User: The target is the phage XkdN-like protein from an unclassified Veillonella.

Target sequence: MAKVTLEQLLEKKLADGFKSVDVPVESLGGEITIVKQPLTTVIRLLDDSGADVTMSERMAQMAELIYTCVPLFKNKELQAKYECAEPYDVVFKVLDDNLGDIETIANAIFGLYGMDDGELLKK

Starting nanobody, numbered sequentially: QVQLQESGGGLVQAGGSLRLSCVASGRIPRSNTMVWFRQAPGKERKFVAAIWFGKTKYAESVKGRFTISRDNAKNTVHLQMNSLKPEDTAVYYCHSKSLLGVNQYWGKGTQVTVSS

Predicted complex (target, then binder):
């Protein structure tokens, strides 16, 4: 297995800005775009979490994660349509409290960071 | 759809060690919380240990003696049980819970018996 060289890293093109993917959402009958945010943002959301948190805590964390990573949900006209008291409310209201769709989007976001294991949560 | 299968139980003398394994028959998202429970005869099922993205939680009665770990590549969860006591005698169950609990799966359990 060949080692990565400094020359390879210096020649590596910098990302244009951010990685994004489209996620099928059953309750919406279409796809939404999720966008990778700075890693520190995602880690902070997970730091207040653990292996034994309440459903309410987990839902709040997932709503914040989704809001942070889904550009459509940041639209103020959309938030006004659904009468959101707080920005994160848009996640629950637009998805009609569909827990399955919320989990689907959250898991897709985790996929953007390679969080397929617990290594990011170790020190 | 997904089935969990525990193994590694058996009879062991007090002070001994056992390593339990839990293997899933299908893919379990890495974001699922994996949990060990145990149930002694005539008692309610009790929490033992949980793991979620490398974070762990233990029941106070097993802290320092038991270690939960997860191998996502092998779709396997382990419970290393050291310094076993007769009160650890129980059927041990593996449990998987999705982020919001939409999908939950239970294993059928494996018997651990600790003799004095």
């Amino acid at each position: 297995m060949a080692k990565v060289t400094l020359e390879q890293l210096l020649e590596k093109k910098l990302a244009d800005g951010f990685k994004s993917v489209d996620v099928p959402v059953e309750s919406l009958g279409g796809e939404i775009t999720i966008v990778k945010q700075p890693l520190t943002t995602v880690i902070r959301l997970l730091d207040d979490s653990g292996a034994d948190v309440t459903m309410s805590e987990r839902m709040a964390q997932m709503a914040e994660l989704i809001y942070t990573c889904v550009p459509l949900f940041k639209n103020k006209e959309l938030q006004a349509k659904y009468e959101c008291a707080e920005p994160y409310d848009v996640v629950f209201k637009v998805l009609d409290d569909n827990l399955g769709d919320i989990e689907t989007i959250a898991n897709a976001i985790f996929g953007l960071y390679g969080m397929d294991d617990g290594e990011l949560l170790k020190k | 759809q997904v089935q969990l299968q525990e193994s590694g139980g058996g009879l062991v003398q007090a002070g001994g060690s056992l390593r339990l394994s839990c293997v899933a028959s299908g893919r379990i998202p890495r974001s699922n919380t994996m949990v060990w429970f145990r149930q002694a005869p005539g008692k309610e099922r009790k929490f033992v240990a949980a793991i979620w993205f490398g974070k762990t939680k233990y029941a106070e009665s097993v802290k320092g003696r038991f270690t939960i770990s997860r191998d996502n590549a092998k779709n396997t969860v382990h419970l290393q049980m050291n310094s076993l006591k007769p009160e650890d005698t129980a059927v041990y169950y593996c449990h998987s819970k999705s982020l919001l609990g939409v999908n939950q799966y239970w294993g059928k359990g494996t018997q651990v018996t600790v003799s004095s």

Reply: All structures and effects here are computed predictions, judged at the binding interface, rather than measurements.

User: What does G54Y/K97S do?

Reply: Neither Gly54 in the binder's CDR2 nor Lys97 in its CDR3 has a steady target contact. With both swaps, the modelled interaction gets stronger, and this candidate becomes the template. Tyr54 rests against target Leu46 and hydrogen-bonds to Asp47, while Ser97 makes no lasting contact. A ring with a polar tip plausibly suits that mixed surface, though neither swap is tested alone.

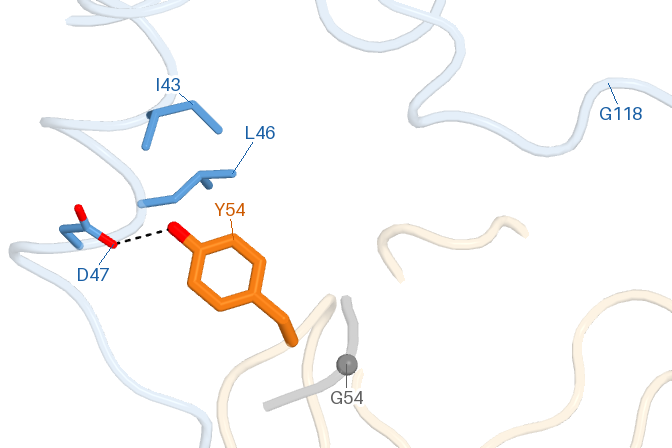
G54Y near target Ile43, Leu46 and Asp47, with the old side chain gray, the new one orange and target residues blue. Throughout, dashed lines are the polar contacts of just the one model drawn; some don't hold up in repeat predictions, and the text doesn't count them.

User: And R27Y/Y54N?

Reply: Arg27 in CDR1 lies against target Leu120, and Tyr54 holds the contacts just described. The pair is predicted to be strongly deleterious. Tyr27 only grazes target Asp116, Asn54 has no steady partner, and binder Trp52 and Phe53 both lose target Leu46. Either swap could be responsible.

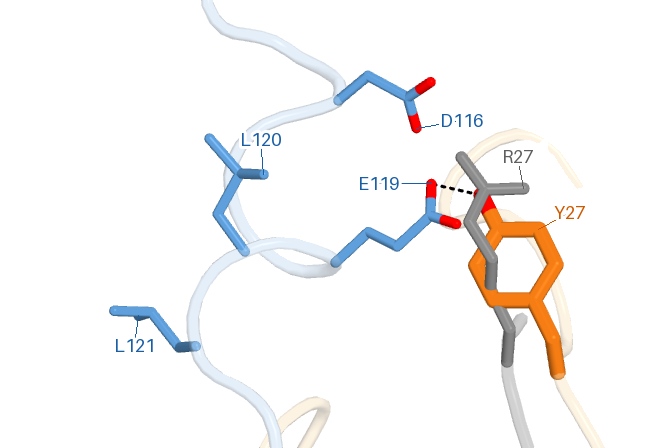
R27Y beside target Asp116, Glu119, Leu120 and Leu121.

User: What about R27Y/F53W?

Reply: Arg27 again starts on target Leu120, while Phe53 in CDR2 meets target Leu46, Phe110 and Met115. The modelled interaction gets much weaker, with no reliable placement of the binder. Tryptophan may be too bulky for that hydrophobic patch, but R27Y appears in both of these candidates and could also be the cause.

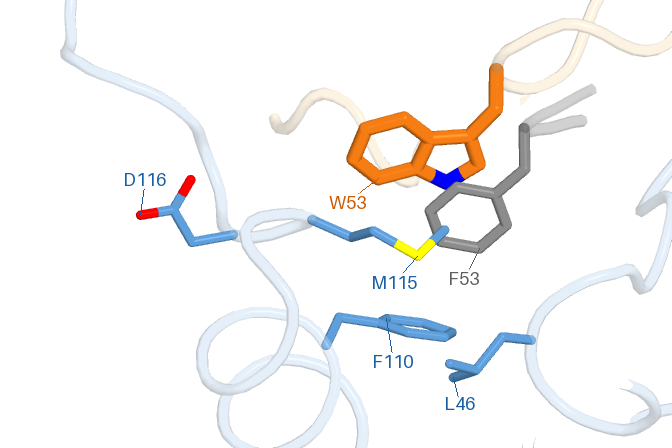
F53W among target Leu46, Phe110, Met115 and Asp116.

User: How does F53L fare alone?

Reply: It replaces the same ring between target Leu46, Phe110 and Met115, and is predicted to be deleterious. Leu53 keeps only Leu46, and a new salt bridge from binder Lys55 to target Asp47 does not compensate. Leucine is hydrophobic but probably too small to span the patch.

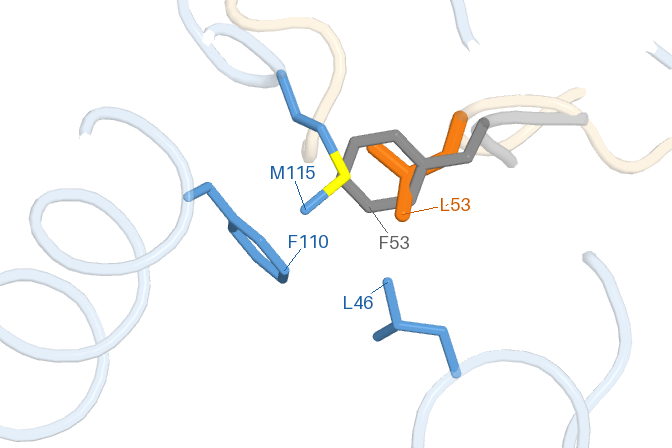
F53L with target Leu46, Phe110 and Met115.

User: What happens with S31T?

Reply: Ser31 in CDR1 hydrogen-bonds to target Asn107 and touches Phe110. The modelled interaction weakens. Thr31 preserves both contacts, but binder Gly101 and Val102 lose their backbone hydrogen bonds to target Glu103, while binder Leu99 gains one. The extra methyl may shift how the neighbouring loops sit.

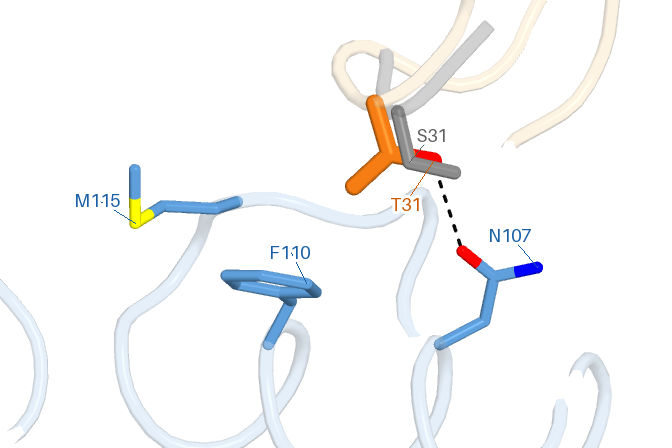
S31T next to target Asn107, Phe110 and Met115.

User: And L99I/L100E?

Reply: Both are in CDR3. Binder Leu99 touches target Met62, Glu103 and Phe110. Binder Leu100 nestles among target Met55, Arg58, Met59, Leu99, Ile102 and Glu103, and its backbone bonds to Glu103. The prediction is severely damaging, and no dependable pose emerges. Burying a carboxylate in a largely greasy pocket beside target Glu103 is probably costly, although isoleucine's different branching may contribute.

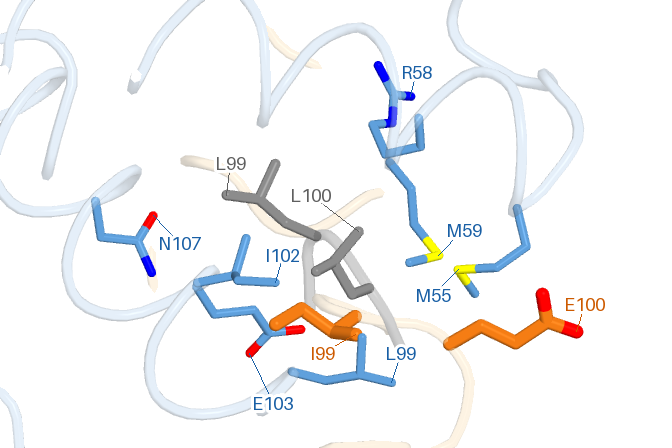
L99I/L100E laid onto the template's pose, near target Met55, Arg58, Met59, Leu99, Ile102 and Glu103.

User: What does K55F/L99R do?

Reply: Lys55 in CDR2 hydrogen-bonds to the backbone of target Asp47 and touches Gly50, and binder Leu99 sits by target Met62, Glu103 and Phe110. The modelled interaction becomes far weaker, leaving the binder's position uncertain. Phenylalanine has no side-chain hydrogen-bond donor, and arginine brings charge to a mostly hydrophobic site, so either could explain it.

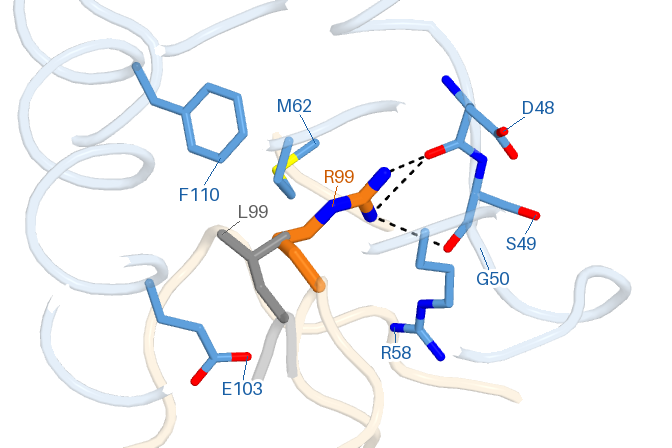
L99R near target Arg58, Met62, Glu103 and Phe110.

User: How about R30G/S31T?

Reply: Arg30 in CDR1 leans on target Met115, and Ser31 meets target Asn107 and Phe110. Together the swaps are predicted to be damaging. Gly30 merely brushes target Asp116, while Thr31 retains the serine's contacts. Since S31T is unfavourable alone, the cost of removing the arginine is unclear.

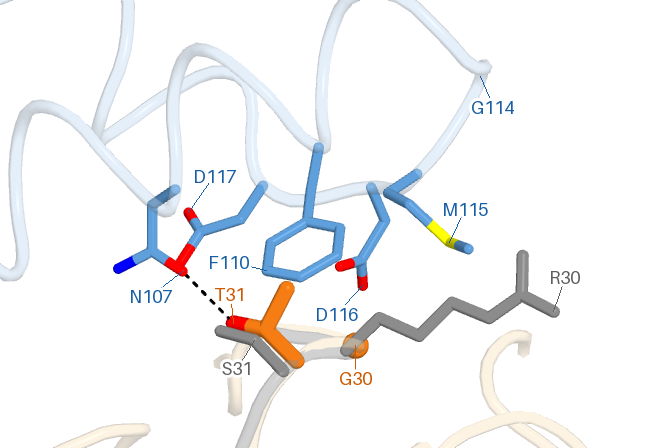
R30G/S31T with target Asn107, Phe110, Met115 and Asp116.

User: And G101L?

Reply: Gly101 in CDR3 makes a backbone hydrogen bond to target Glu103. The modelled interaction gets weaker. Leu101 keeps that bond and adds contact with target Met55, so the contacts do not explain the loss. Perhaps the loop needs a backbone shape that glycine adopts more easily.

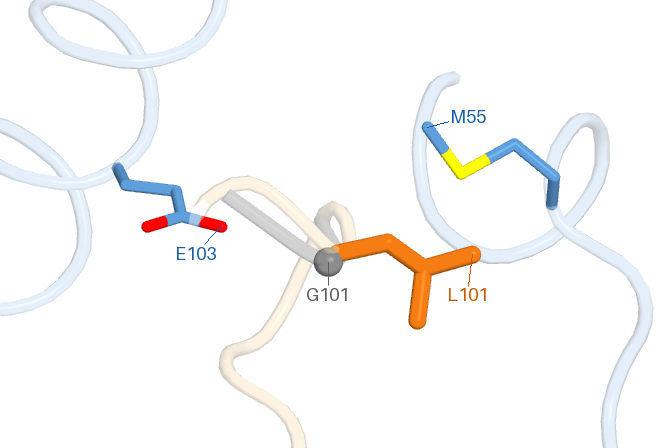
G101L beside target Met55 and Glu103.

User: What comes of F53L/Y54L?

Reply: Phe53 spans target Leu46, Phe110 and Met115, and Tyr54 engages target Leu46 and Asp47. Replacing both is predicted to be highly deleterious. Leu53 reaches only Met115, Leu54 has no stable contact, and binder Lys55 loses its bond to the target's Asp47 backbone. The drop exceeds that of F53L alone, suggesting that Y54L loosens CDR2 further.

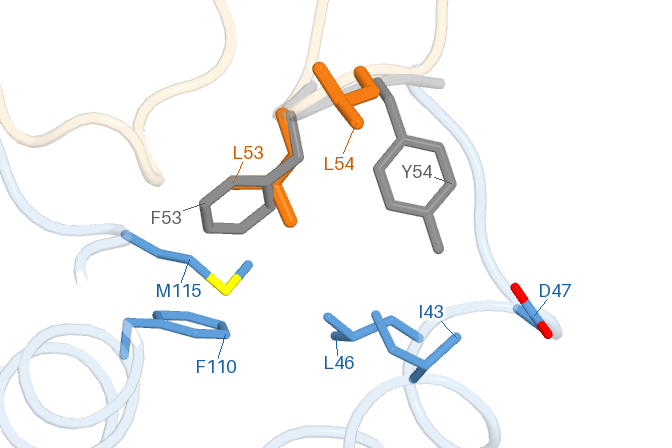
F53L/Y54L near target Ile43, Leu46, Asp47, Phe110 and Met115.

User: What about I28P/L99F?

Reply: Ile28 in CDR1 has no steady target partner, whereas binder Leu99 contacts target Met62, Glu103 and Phe110. The modelled interaction weakens sharply, and the pose is unreliable. Proline could distort CDR1, or phenylalanine could crowd the leucine's site. These effects cannot be separated.

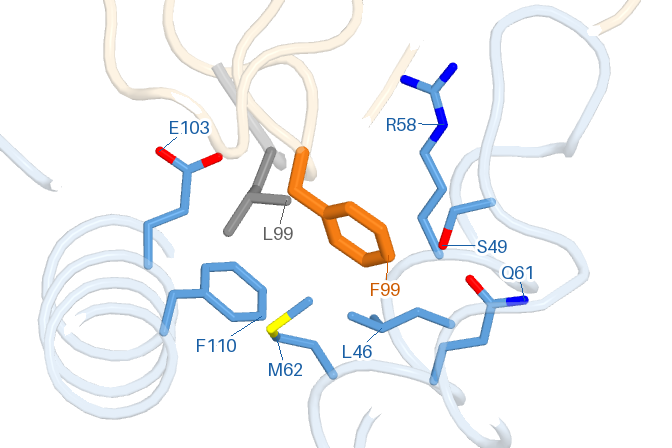
L99F among target Leu46, Arg58, Met62, Glu103 and Phe110.

User: And K57D?

Reply: Lys57 in CDR2 rests against target Asp52. The swap is predicted to be beneficial and is carried into the template. Asp57 fits against target Ala51 and Asp52 and hydrogen-bonds to the backbone of both. Binder Phe47 also gains contact with Asp52, and Tyr54 bonds to the backbone of target Ile43. A short hydrogen-bond acceptor seems to suit this target loop, despite the nearby negative charge.

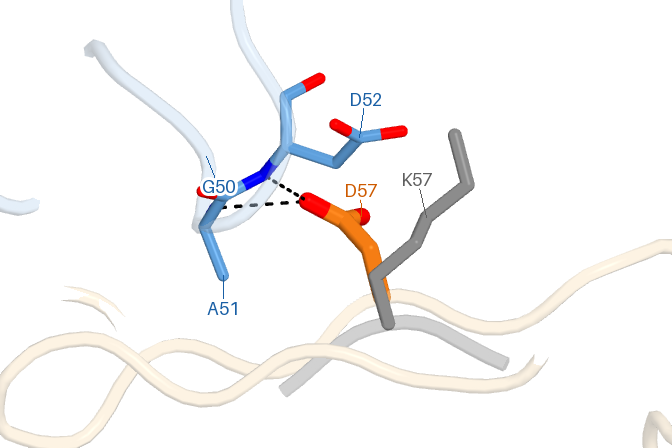
K57D beside target Gly50, Ala51 and Asp52.

User: How does F53Y do?

Reply: It adds a hydroxyl to the ring that touches target Leu46, Phe110 and Met115. This is predicted to be very damaging, and the binder has no trustworthy placement. The patch probably offers neither room nor a polar partner for the hydroxyl.

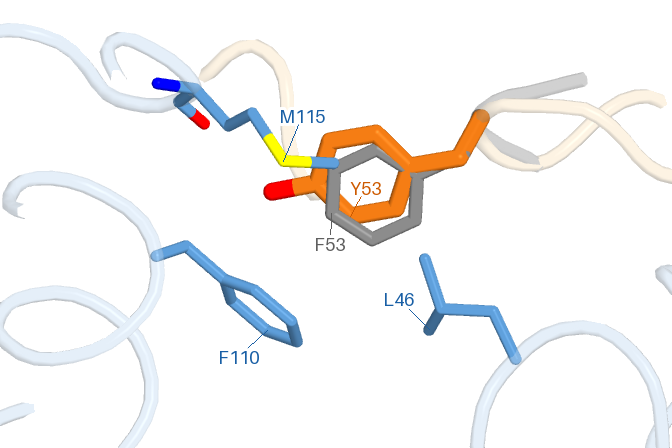
F53Y laid onto the template's pose, with target Leu46, Phe110 and Met115.

User: What does P29R change?

Reply: Pro29 in CDR1 only skims target Asp117. The swap is predicted to be neutral, so the template stays. Arg29 touches target Asn107 and forms a salt bridge with Asp116, as does binder Arg27. Meanwhile, binder Phe47, Ala50 and Tyr54 each lose a contact, and Asp57 sits close to the like charge of target Asp52. Gains and losses may cancel.

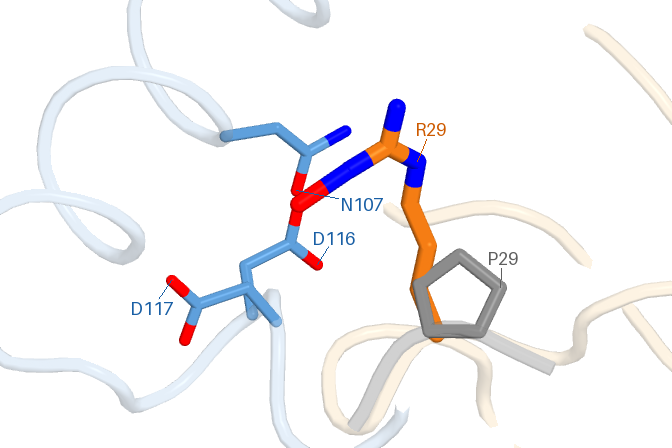
P29R near target Asn107, Asp116 and Asp117.

User: And I28Y/Y54R?

Reply: Ile28 has no steady contact, while Tyr54 engages target Ile43, Leu46 and Asp47. The pair is predicted to be tolerated, with no gain to carry forward. Neither new residue holds onto the target, so the contacts do not explain this result. Tyr54 is evidently replaceable in at least this combination.

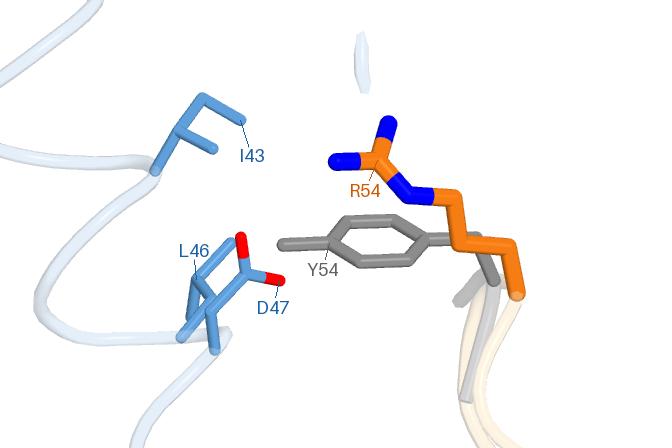
Y54R by target Ile43, Leu46 and Asp47.

User: What about M34E/N103T?

Reply: Neither Met34 in CDR1 nor Asn103 in CDR3 steadily touches the target. The pair is predicted to be advantageous, making this candidate the template. The new residues also lack steady contacts, and the only addition is binder Ala50 against target Asp52. An indirect effect on loop shape is possible, but neither swap can be credited alone.

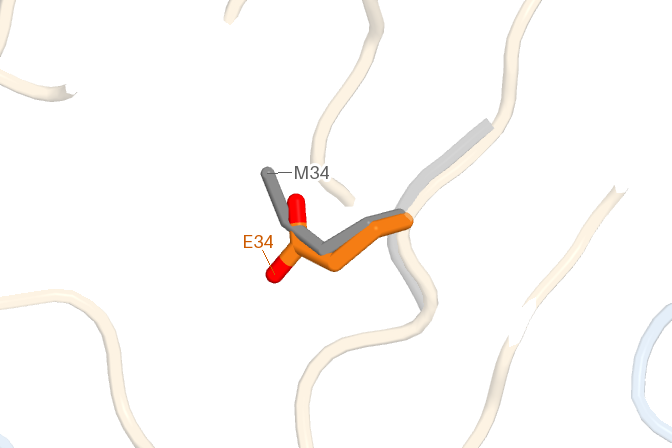
M34E, with no target residue close enough to be drawn.

User: And G26D?

Reply: Gly26 in CDR1 lightly brushes target Leu120. The modelled interaction is essentially unchanged, and the swap is not kept. Asp26 finds no steady partner, though binder Arg30 gains a backbone hydrogen bond to target Asp117. This position probably lies too far out to matter much.

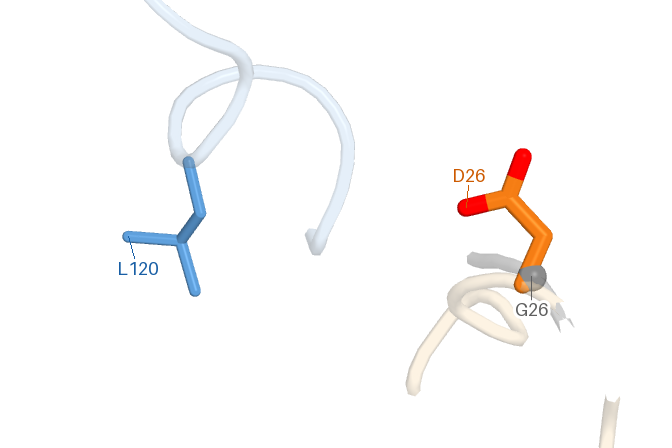
G26D near target Leu120.

User: Which design comes out best overall?

Reply: The one carrying M34E/G54Y/K57D/K97S/N103T. Its modelled interaction is far stronger than the starting nanobody's, and its interface is predicted with confidence.

Final sequence: QVQLQESGGGLVQAGGSLRLSCVASGRIPRSNTEVWFRQAPGKERKFVAAIWFYKTDYAESVKGRFTISRDNAKNTVHLQMNSLKPEDTAVYYCHSSSLLGVTQYWGKGTQVTVSS

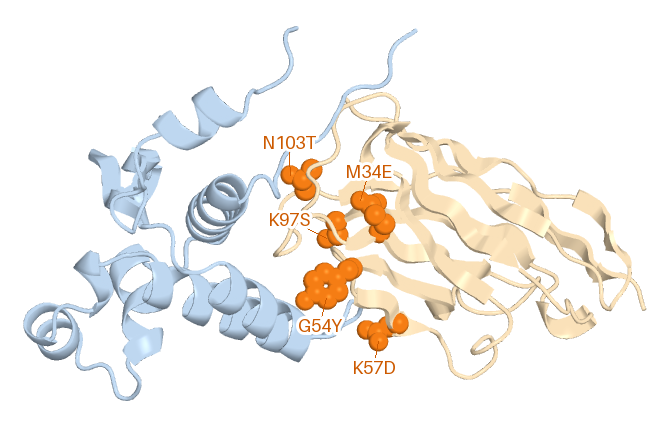
The final complex, with the target pale blue, the binder pale orange and side chains differing from the start as orange spheres.

User: What does this target want from a binder?

Reply: The predictions favor a closely fitted hydrophobic core. Binder Phe53 spans target Leu46, Phe110 and Met115, and leucine or tyrosine there does worse. Binder Leu99 covers target Met62 and Phe110, while Leu100 fills the pocket around target Met55, Met59 and Ile102. Every candidate altering these leucines fares much worse, though always with two swaps at once. Binder Trp52, never varied, lies against target Leu46, Arg58 and Met62.

Around that core, they favor hydrogen bonds: binder Ser31 to target Asn107, Ser98 and the CDR3 backbone to target Glu103, and Lys55 and the short Asp57 to the target backbone from Asp47 to Asp52. Tyr54 fits against target Ile43, Leu46 and Asp47, but appears less essential than Phe53.

They argue against charge or altered size in the core, and against enlarging binder Ser31 or Gly101. Extra charges at binder positions 26 and 29 bring no predicted gain.